# A nanobody against a Pseudanabaena DUF1816 protein

The target is a DUF1816 domain-containing protein from an unclassified Pseudanabaena: MGLENPNEHRSDRFNCPQWWIELFTAKPFCLYYFGAFQTFQEARILKQGFKQDLLDEGASIVCLTIKYCSPNQVTIPCSELTSQEFERLLSEVSDN

The starting binder is a nanobody of 122 residues: QVQLQESGGGLVQAGGSLRLSCAASGTISSINPRGWYRQAPGKERELVASISRSGIAGYADSVKGRFTISRDNAKNTVYLQMNSLKPEDTAVYYCAVYKRYPGGSTGNPLYWGQGTQVTVSS

This is the structural model for those sequences.
């Protein structure tokens, strides 16, 4: 009972939280994590470039947040989001 | 393999200007995002400027308004114009190449240059 498949739905970040840009788009609806970064400031400096790359592909930006976290996946299509995650991301739109 | 060659460093008095260049060779695409990092003695390497494939720049607060990053895609070269230099800007400056977005995680640069010394005297 103890063994998990370590590659399934996991980041290779060794379970250590680091700084990430969490970016939720429309067209398509998708959640992205860009990182990891050693510092908040590195994420802040790079965030506009990552944002613009998605805009250049025709996406709309719903919200962008710099977070200290340990994501399991770096690209999460809407079909893989839980209802709770989707509600959280929508609430960040009203605060951002 | 990708080779990155910085140039343009040197000794300059406070208030002066320098322009760094970083030419990329090998198989690197001219559209990969680029960055300039610096490392002063006894300190950790820090990102000071970045430029996306479309030309969107970002800057550390300590250099904003004084430094300008730009790129010349025909020459596969990125530049850092450094104006109003301060002794605190003294460091080895490294250029860096990031993964092309949206093809994967982009937090760590793929390639680094050898570095060029910038020394700002008071």
């Amino acid at each position: 009972m103890g063994l998990e498949n370590p590659n399934e739905h996991r980041s290779d970040r060794f379970n250590c939280p680091q700084w990430w840009i969490e970016l939720f788009t429309a067209k398509p609806f998708c959640l992205y994590y860009f990182g990891a970064f050693q510092t908040f400031q590195e994420a802040r400096i790079l965030k506009q470039g990552f944002k613009q790359d998605l805009l250049d592909e025709g996406a709309s930006i719903v919200c962008l947040t710099i977070k200290y976290c340990s994501p399991n996946q770096v690209t999460i299509p809407c079909s893989e989001l839980t209802s709770q995650e989707f509600e959280r991301l929508l609430s960040e739109v009203s605060d951002n | 393999q990708v080779q990155l060659q910085e140039s343009g460093g040197g000794l300059v008095q406070a208030g002066g200007s320098l322009r760094l260049s970083c030419a990329a060779s090998g198989t690197i695409s001219s559209i990969n995002p680029r960055g300039w990092y610096r490392q002063a003695p006894g300190k950790e390497r820090e990102l000071v400027a970045s430029i996306s494939r479309s030309g969107i720049a970002g800057y550390a607060d300590s250099v904003k308004g004084r430094f300008t990053i730009s790129r010349d895609n025909a020459k596969n070269t990125v530049y850092l114009q450094m104006n109003s230099l301060k002794p605190e800007d003294t460091a080895v400056y490294y250029c860096a190449v990031y993964k092309r977005y949206p093809g994967g995680s982009t937090g760590n640069p793929l390639y680094w240059g050898q570095g060029t010394q910038v020394t700002v005297s008071s």

The site comprises a target helix, including I45, L46, G49, F50 and D53, and a neighbouring surface around F34, G35 and T75. At the start, the nanobody's framework and CDR2 meet the helix, while CDR3 reaches both surfaces.

Every structure and binding outcome here comes from computation, not measurement. Each candidate is made from the incumbent, the best design so far, and numbering is sequential along each chain.

## CDR2 and CDR3 along the helix

The first candidate changes G to V at position 58 and Y to I at position 101. Relative to the starting design, the predicted association is about the same. V58, like the glycine, grazes target I45. I101 gives up the tyrosine's packing against target F34, D53 and L54, but binder R34 reaches target F50 and D53 in a shifted pose, perhaps compensating. Neither replacement is kept.

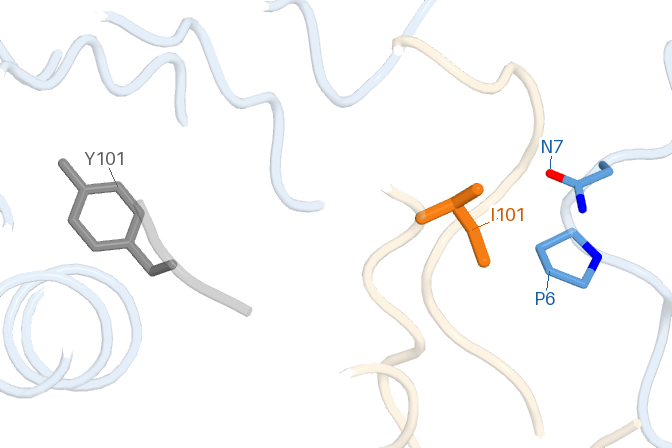
Y to I at position 101 with target P6 and N7, the old binder overlaid on the new pose (old side chain gray, new orange, target blue). The close-ups each come from a single predicted structure, whose polar contacts are dashed; the text follows the consensus of the predictions, so the two can differ.

S to Y at position 52, with T to G at position 106, is predicted to be affinity-reducing. The tyrosine keeps the serine's contact with target G49 and adds D53, but G106 largely releases target F50. Binder S50 and I56 also lose packing against the helix, which may outweigh the gain.

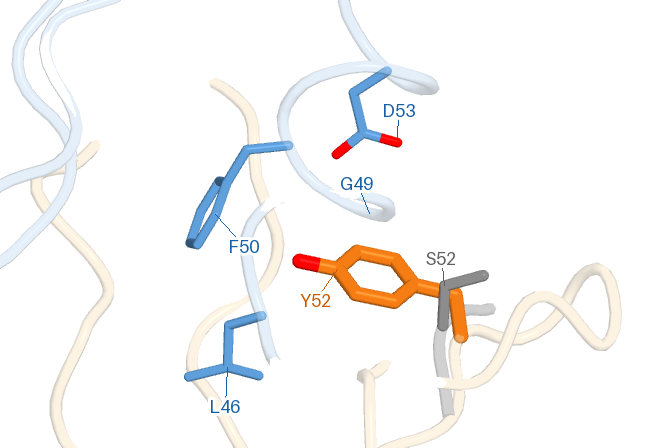
S to Y at position 52, with target L46, G49, F50 and D53.

Within the binder, changing I to Q at position 56 and G to R at position 58 greatly decreases the computed affinity. I56 lies against target Q48, G49 and Q52 in the incumbent. The candidate cannot be placed reliably, so there are no new contacts to explain the loss.

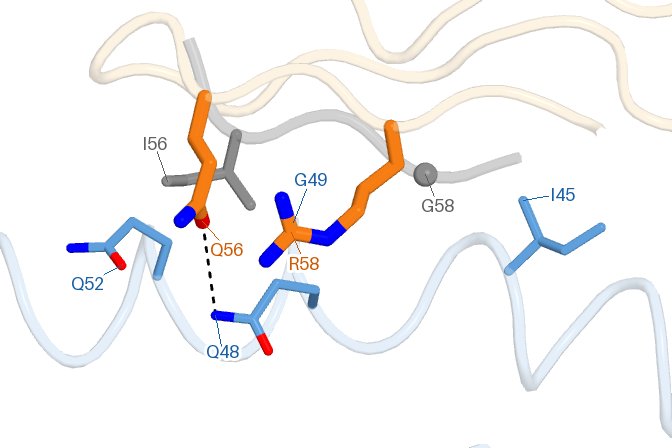
I to Q at position 56 and G to R at 58, with target I45, Q48, G49 and Q52.

## CDR3 at target G35

With T to G at position 106 and N to V at position 108, the binder is predicted to bind more readily. Position 106 trades packing against target F50 for a backbone hydrogen bond to target T75. Where the asparagine has no lasting partner, V108 nestles among target F34, G35, F37 and F50 and bonds to the G35 backbone. A nonpolar side chain plausibly suits these aromatic surroundings. This candidate becomes the incumbent.

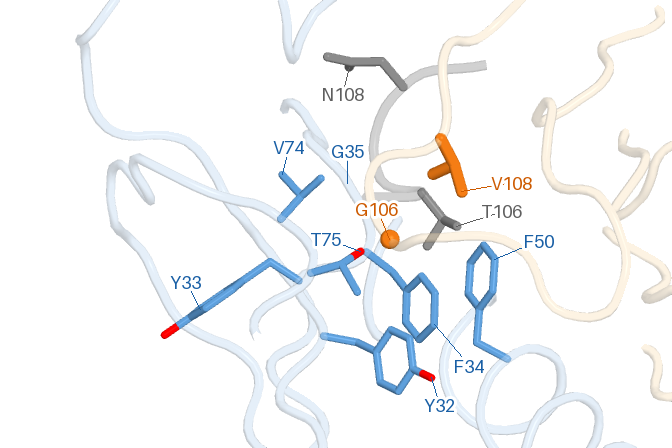
N to V at position 108 and T to G at 106, with target F34, G35, F50 and T75.

G to T at position 106, with V to T at position 108, is a probable impairment in the model. T106 loses the bond to target T75. T108 hydrogen-bonds to target G35 and still meets F50, but leaves F34 and F37. Either loss could be responsible.

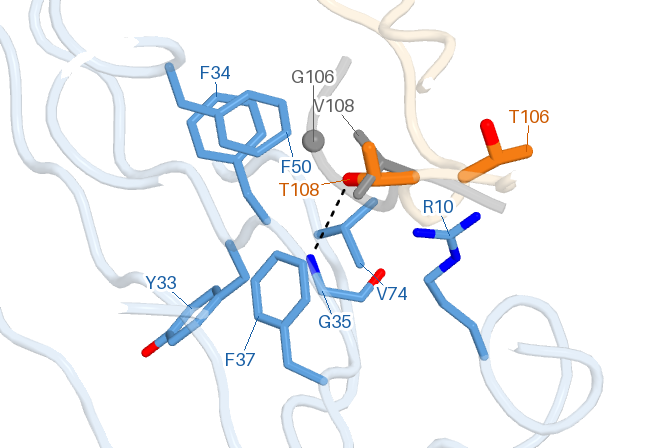
V to T at position 108 and G to T at 106, with target F34, G35, F37 and F50.

## Around target G49 and F50

There is reason to expect stronger binding from S to F at position 52 with I to V at position 56. The serine meets only target G49, whereas F52 spans target L46, G49 and F50. Glycine leaves a hollow on a helix surface, which the ring probably fills. V56 keeps the isoleucine's partners, and binder G106 gains a backbone hydrogen bond with target G35. Both replacements are carried forward.

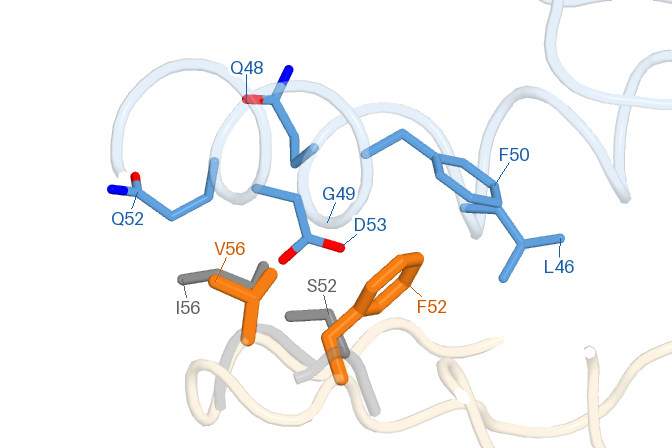
S to F at position 52 and I to V at 56, with target L46, Q48, G49, F50 and Q52.

The next candidate changes P to I at position 33, K to L at position 99 and G to P at position 103. Relative to the incumbent, the modelled association hardly changes. Position 33 stays against target F50, and position 99 still lacks a stable partner. P103 engages target Y32 and T75, perhaps offsetting a lost salt bridge between binder R100 and target E57. The incumbent stays.

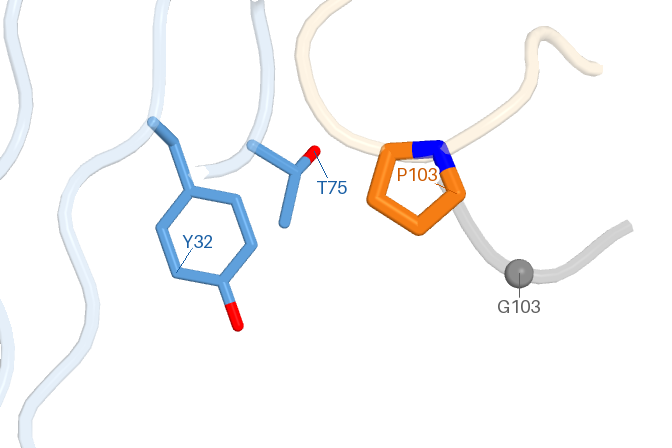
G to P at position 103, with target Y32 and T75.

F to S at position 52, with P to T at position 109, is computed to be strongly affinity-reducing. S52 touches target G49 and Q52 but no longer covers L46 and F50. Neither residue at position 109 holds the target, so the missing ring is the likelier cause, although removing a proline may also loosen CDR3.

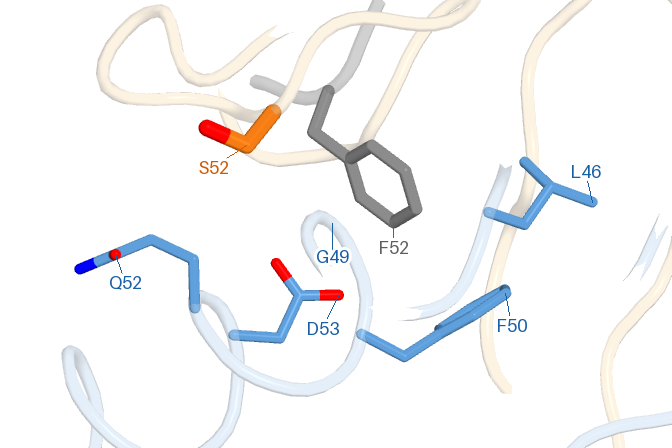
F to S at position 52, with target L46, G49, F50 and Q52.

Changing V to I at position 56 and R to K at position 100 leaves the predicted affinity much as it is. Both branched residues fit against target Q48, G49 and Q52. K100 loses the arginine's salt bridges to target D53 and E57, while binder R53 takes up the one to D53, possibly in compensation. Neither replacement is adopted.

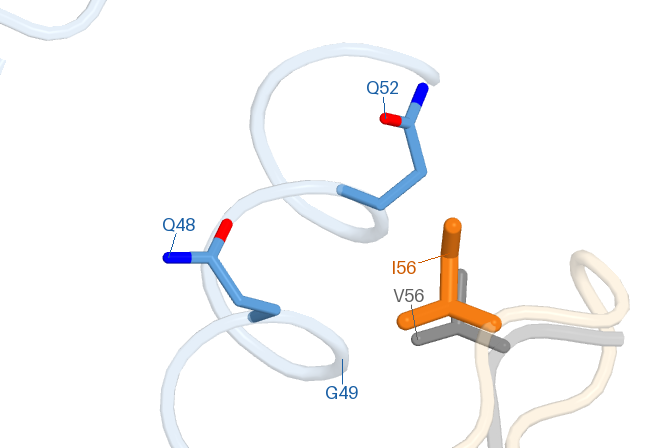
V to I at position 56, with target Q48, G49 and Q52.

## From the helix to the target's strands

With Y to M at position 98 and G to L at position 103, the binder is expected to bind as before. M98 only brushes target L46, on which the tyrosine rests, and L103 loses faint contacts with target Y32 and T75. New hydrogen bonds, from binder S50 to target I45 and binder Y101 to target E57, may restore the balance. The incumbent is retained.

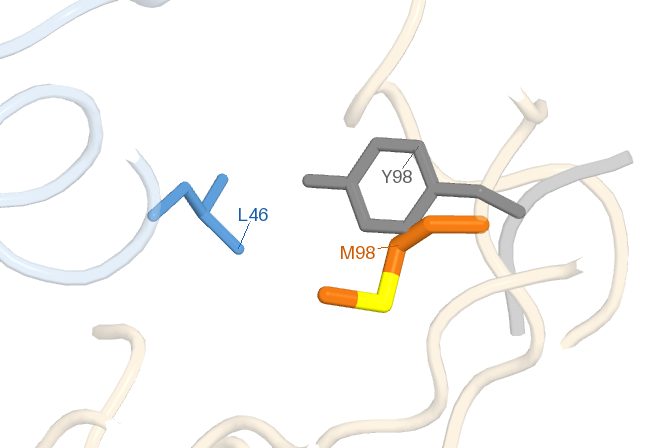
Y to M at position 98, with target L46.

F to W at position 52, S to F at position 105 and G to N at position 107 together give a large predicted impairment. W52 gains target D53 but loses L46, and binder V56 leaves target G49. F105 and N107 exchange light contacts around the strands for packing against target F14 and F37, respectively. The added bulk may force a poorer pose, though no single replacement can be blamed.

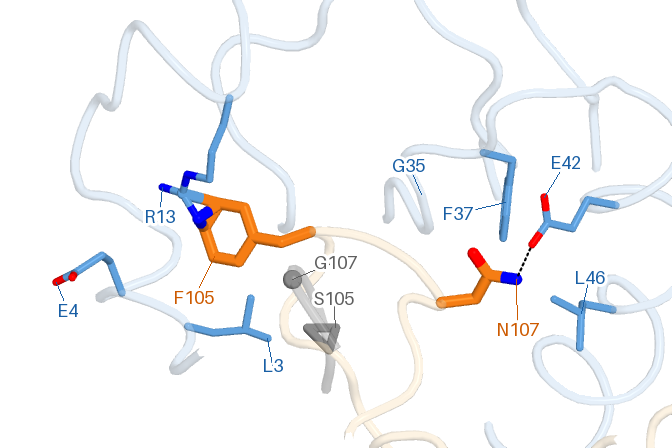
S to F at position 105 and G to N at 107, with target residues including G35 and F37.

There is reason to expect much weaker binding from F to E at position 52 with G to A at position 106. E52 merely skims the helix, and binder V56 loses its packing there. A carboxylate probably suits neither the nonpolar patch nor nearby target D53. A106 gains contacts with target Y32, F34, V74 and T75 but forfeits the backbone bond to G35.

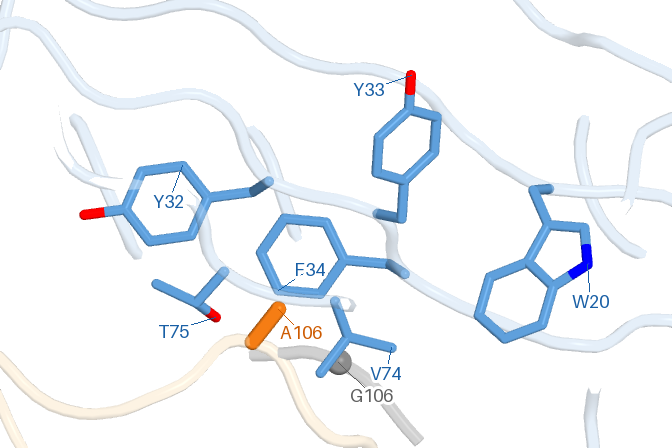
G to A at position 106, with target Y32, F34, V74 and T75.

## The rim of the interface

Relative to the incumbent, Y to I at position 59 with Y to M at position 111 does not appreciably alter the predicted association. Position 59 only grazes the helix near target I45, and position 111 has no lasting contact before or after, which probably explains the tolerance. Neither is kept.

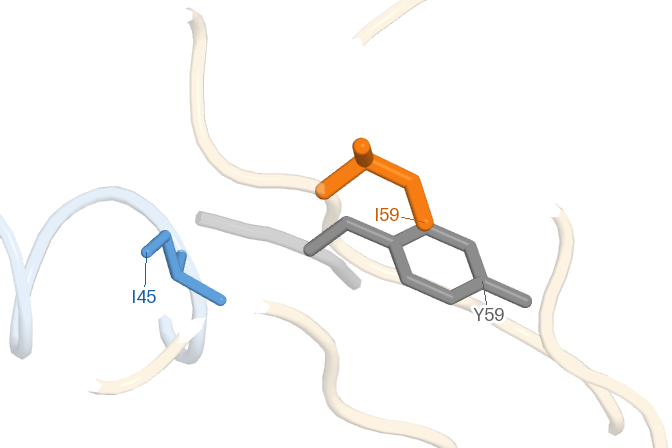
Y to I at position 59, with target I45.

V to Q at position 108, with Y to N at position 111, is modelled as affinity-neutral and is not adopted. In this incumbent V108 only brushes target G35, so it apparently has little packing left to lose. Q108 similarly skims target A36, and position 111 remains unengaged. A residue's role can change as the rest of the binder changes.

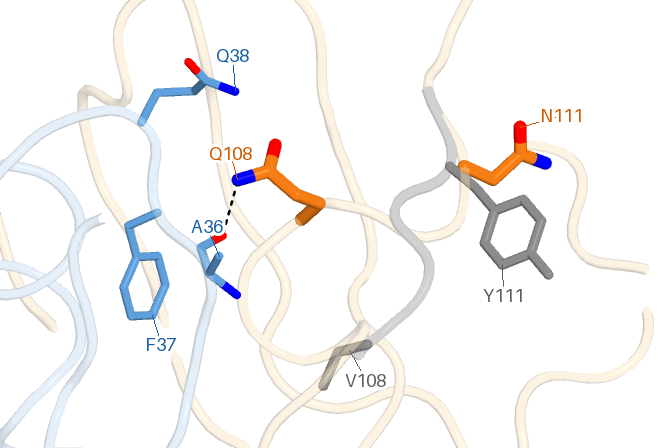
V to Q at position 108 and Y to N at 111, with target A36, F37 and Q38.

## The loops over target L46 and F50

Changing P to I at position 33, R to M at position 34 and Y to F at position 98 increases the predicted affinity. I33 and F98 keep their predecessors' partners, target F50 and L46, and position 34 has no stable contact either way. In the shifted pose, binder F52 also reaches target D53, while binder Y37 and R100 release target E42 and E57. These contacts do not clearly explain the gain. All three replacements enter the incumbent.

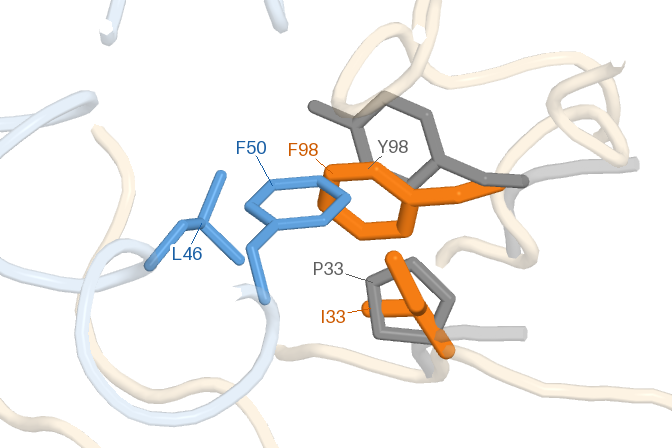
P to I at position 33 and Y to F at 98, with target L46 and F50.

With S to F at position 50 and F to H at position 98, the binder is expected to bind less readily. The new phenylalanine presses against target L46, which the serine only grazes, but H98 loses its hold there. Binder Y59 and Y101 also lose contacts. Crowding or histidine's greater polarity could be the cause.

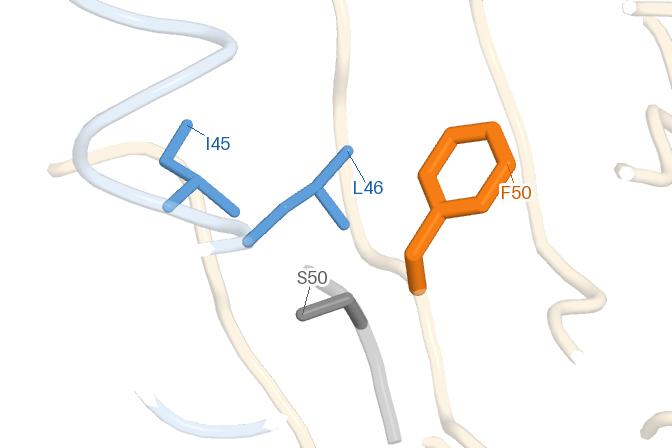
S to F at position 50, with target I45 and L46.

## CDR3 beside target F34 and V74

F to S at position 52, Y to P at position 101 and G to P at position 103 amount to a probable impairment in the model. Of the ring's partners, S52 retains only target G49. P101 meets target F34 and V74 but gives up F50 and the hydrogen bond to D53, while P103 loses the backbone bond to target T75. Losses on both surfaces may contribute, despite new CDR1 contacts with the helix.

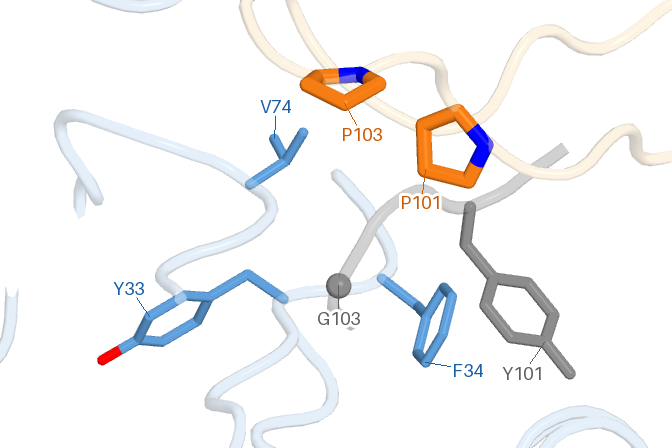
Y to P at position 101 and G to P at 103, with target Y33, F34 and V74.

There is reason to expect that G to A at position 104, with S to N at position 105, makes binding neither stronger nor weaker. A104 exchanges backbone bonds to target F34 and T75 for packing against V74. N105 leaves target V74 and bonds to the backbone of target G35. The exchanges appear to cancel, and the incumbent stands.

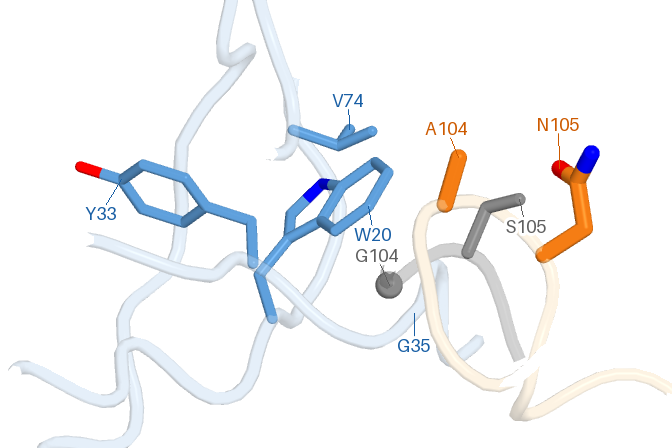
G to A at position 104 and S to N at 105, with target W20, Y33, G35 and V74.

## The whole interface

The best design overall is: QVQLQESGGGLVQAGGSLRLSCAASGTISSINIMGWYRQAPGKERELVASIFRSGVAGYADSVKGRFTISRDNAKNTVYLQMNSLKPEDTAVYYCAVFKRYPGGSGGVPLYWGQGTQVTVSS

It carries the new residues I33, M34, F52, V56, F98, G106 and V108, and its predicted binding is far better than the starting design's.

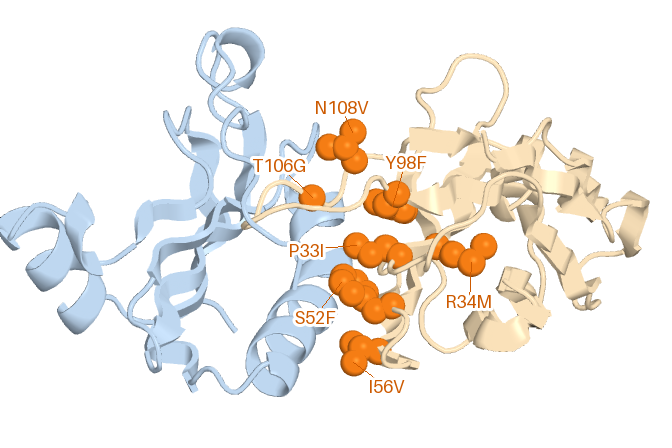
The final complex, with the target pale blue, the binder pale orange and the changed side chains as orange spheres.

The predictions favor nonpolar cover for the target helix. The clearest preference is phenylalanine at binder position 52, over target L46, G49 and F50. Every candidate that removes it fares worse, although always alongside other replacements. Around it, the favored binder has valine or isoleucine at 56, isoleucine at 33, phenylalanine at 98 and framework L47, with D61 forming a salt bridge to target R44.

Near target F34, G35 and T75, the predictions favor a CDR3 that offers backbone hydrogen bonds, with glycine at 106. Positions 101 and 103 to 105 accept some replacements, as does the rim. The changes to avoid, each seen only in combination, are serine, glutamate, tyrosine or tryptophan at 52, glutamine at 56 with arginine at 58, phenylalanine at 50 with histidine at 98, and added bulk at 106 or 107.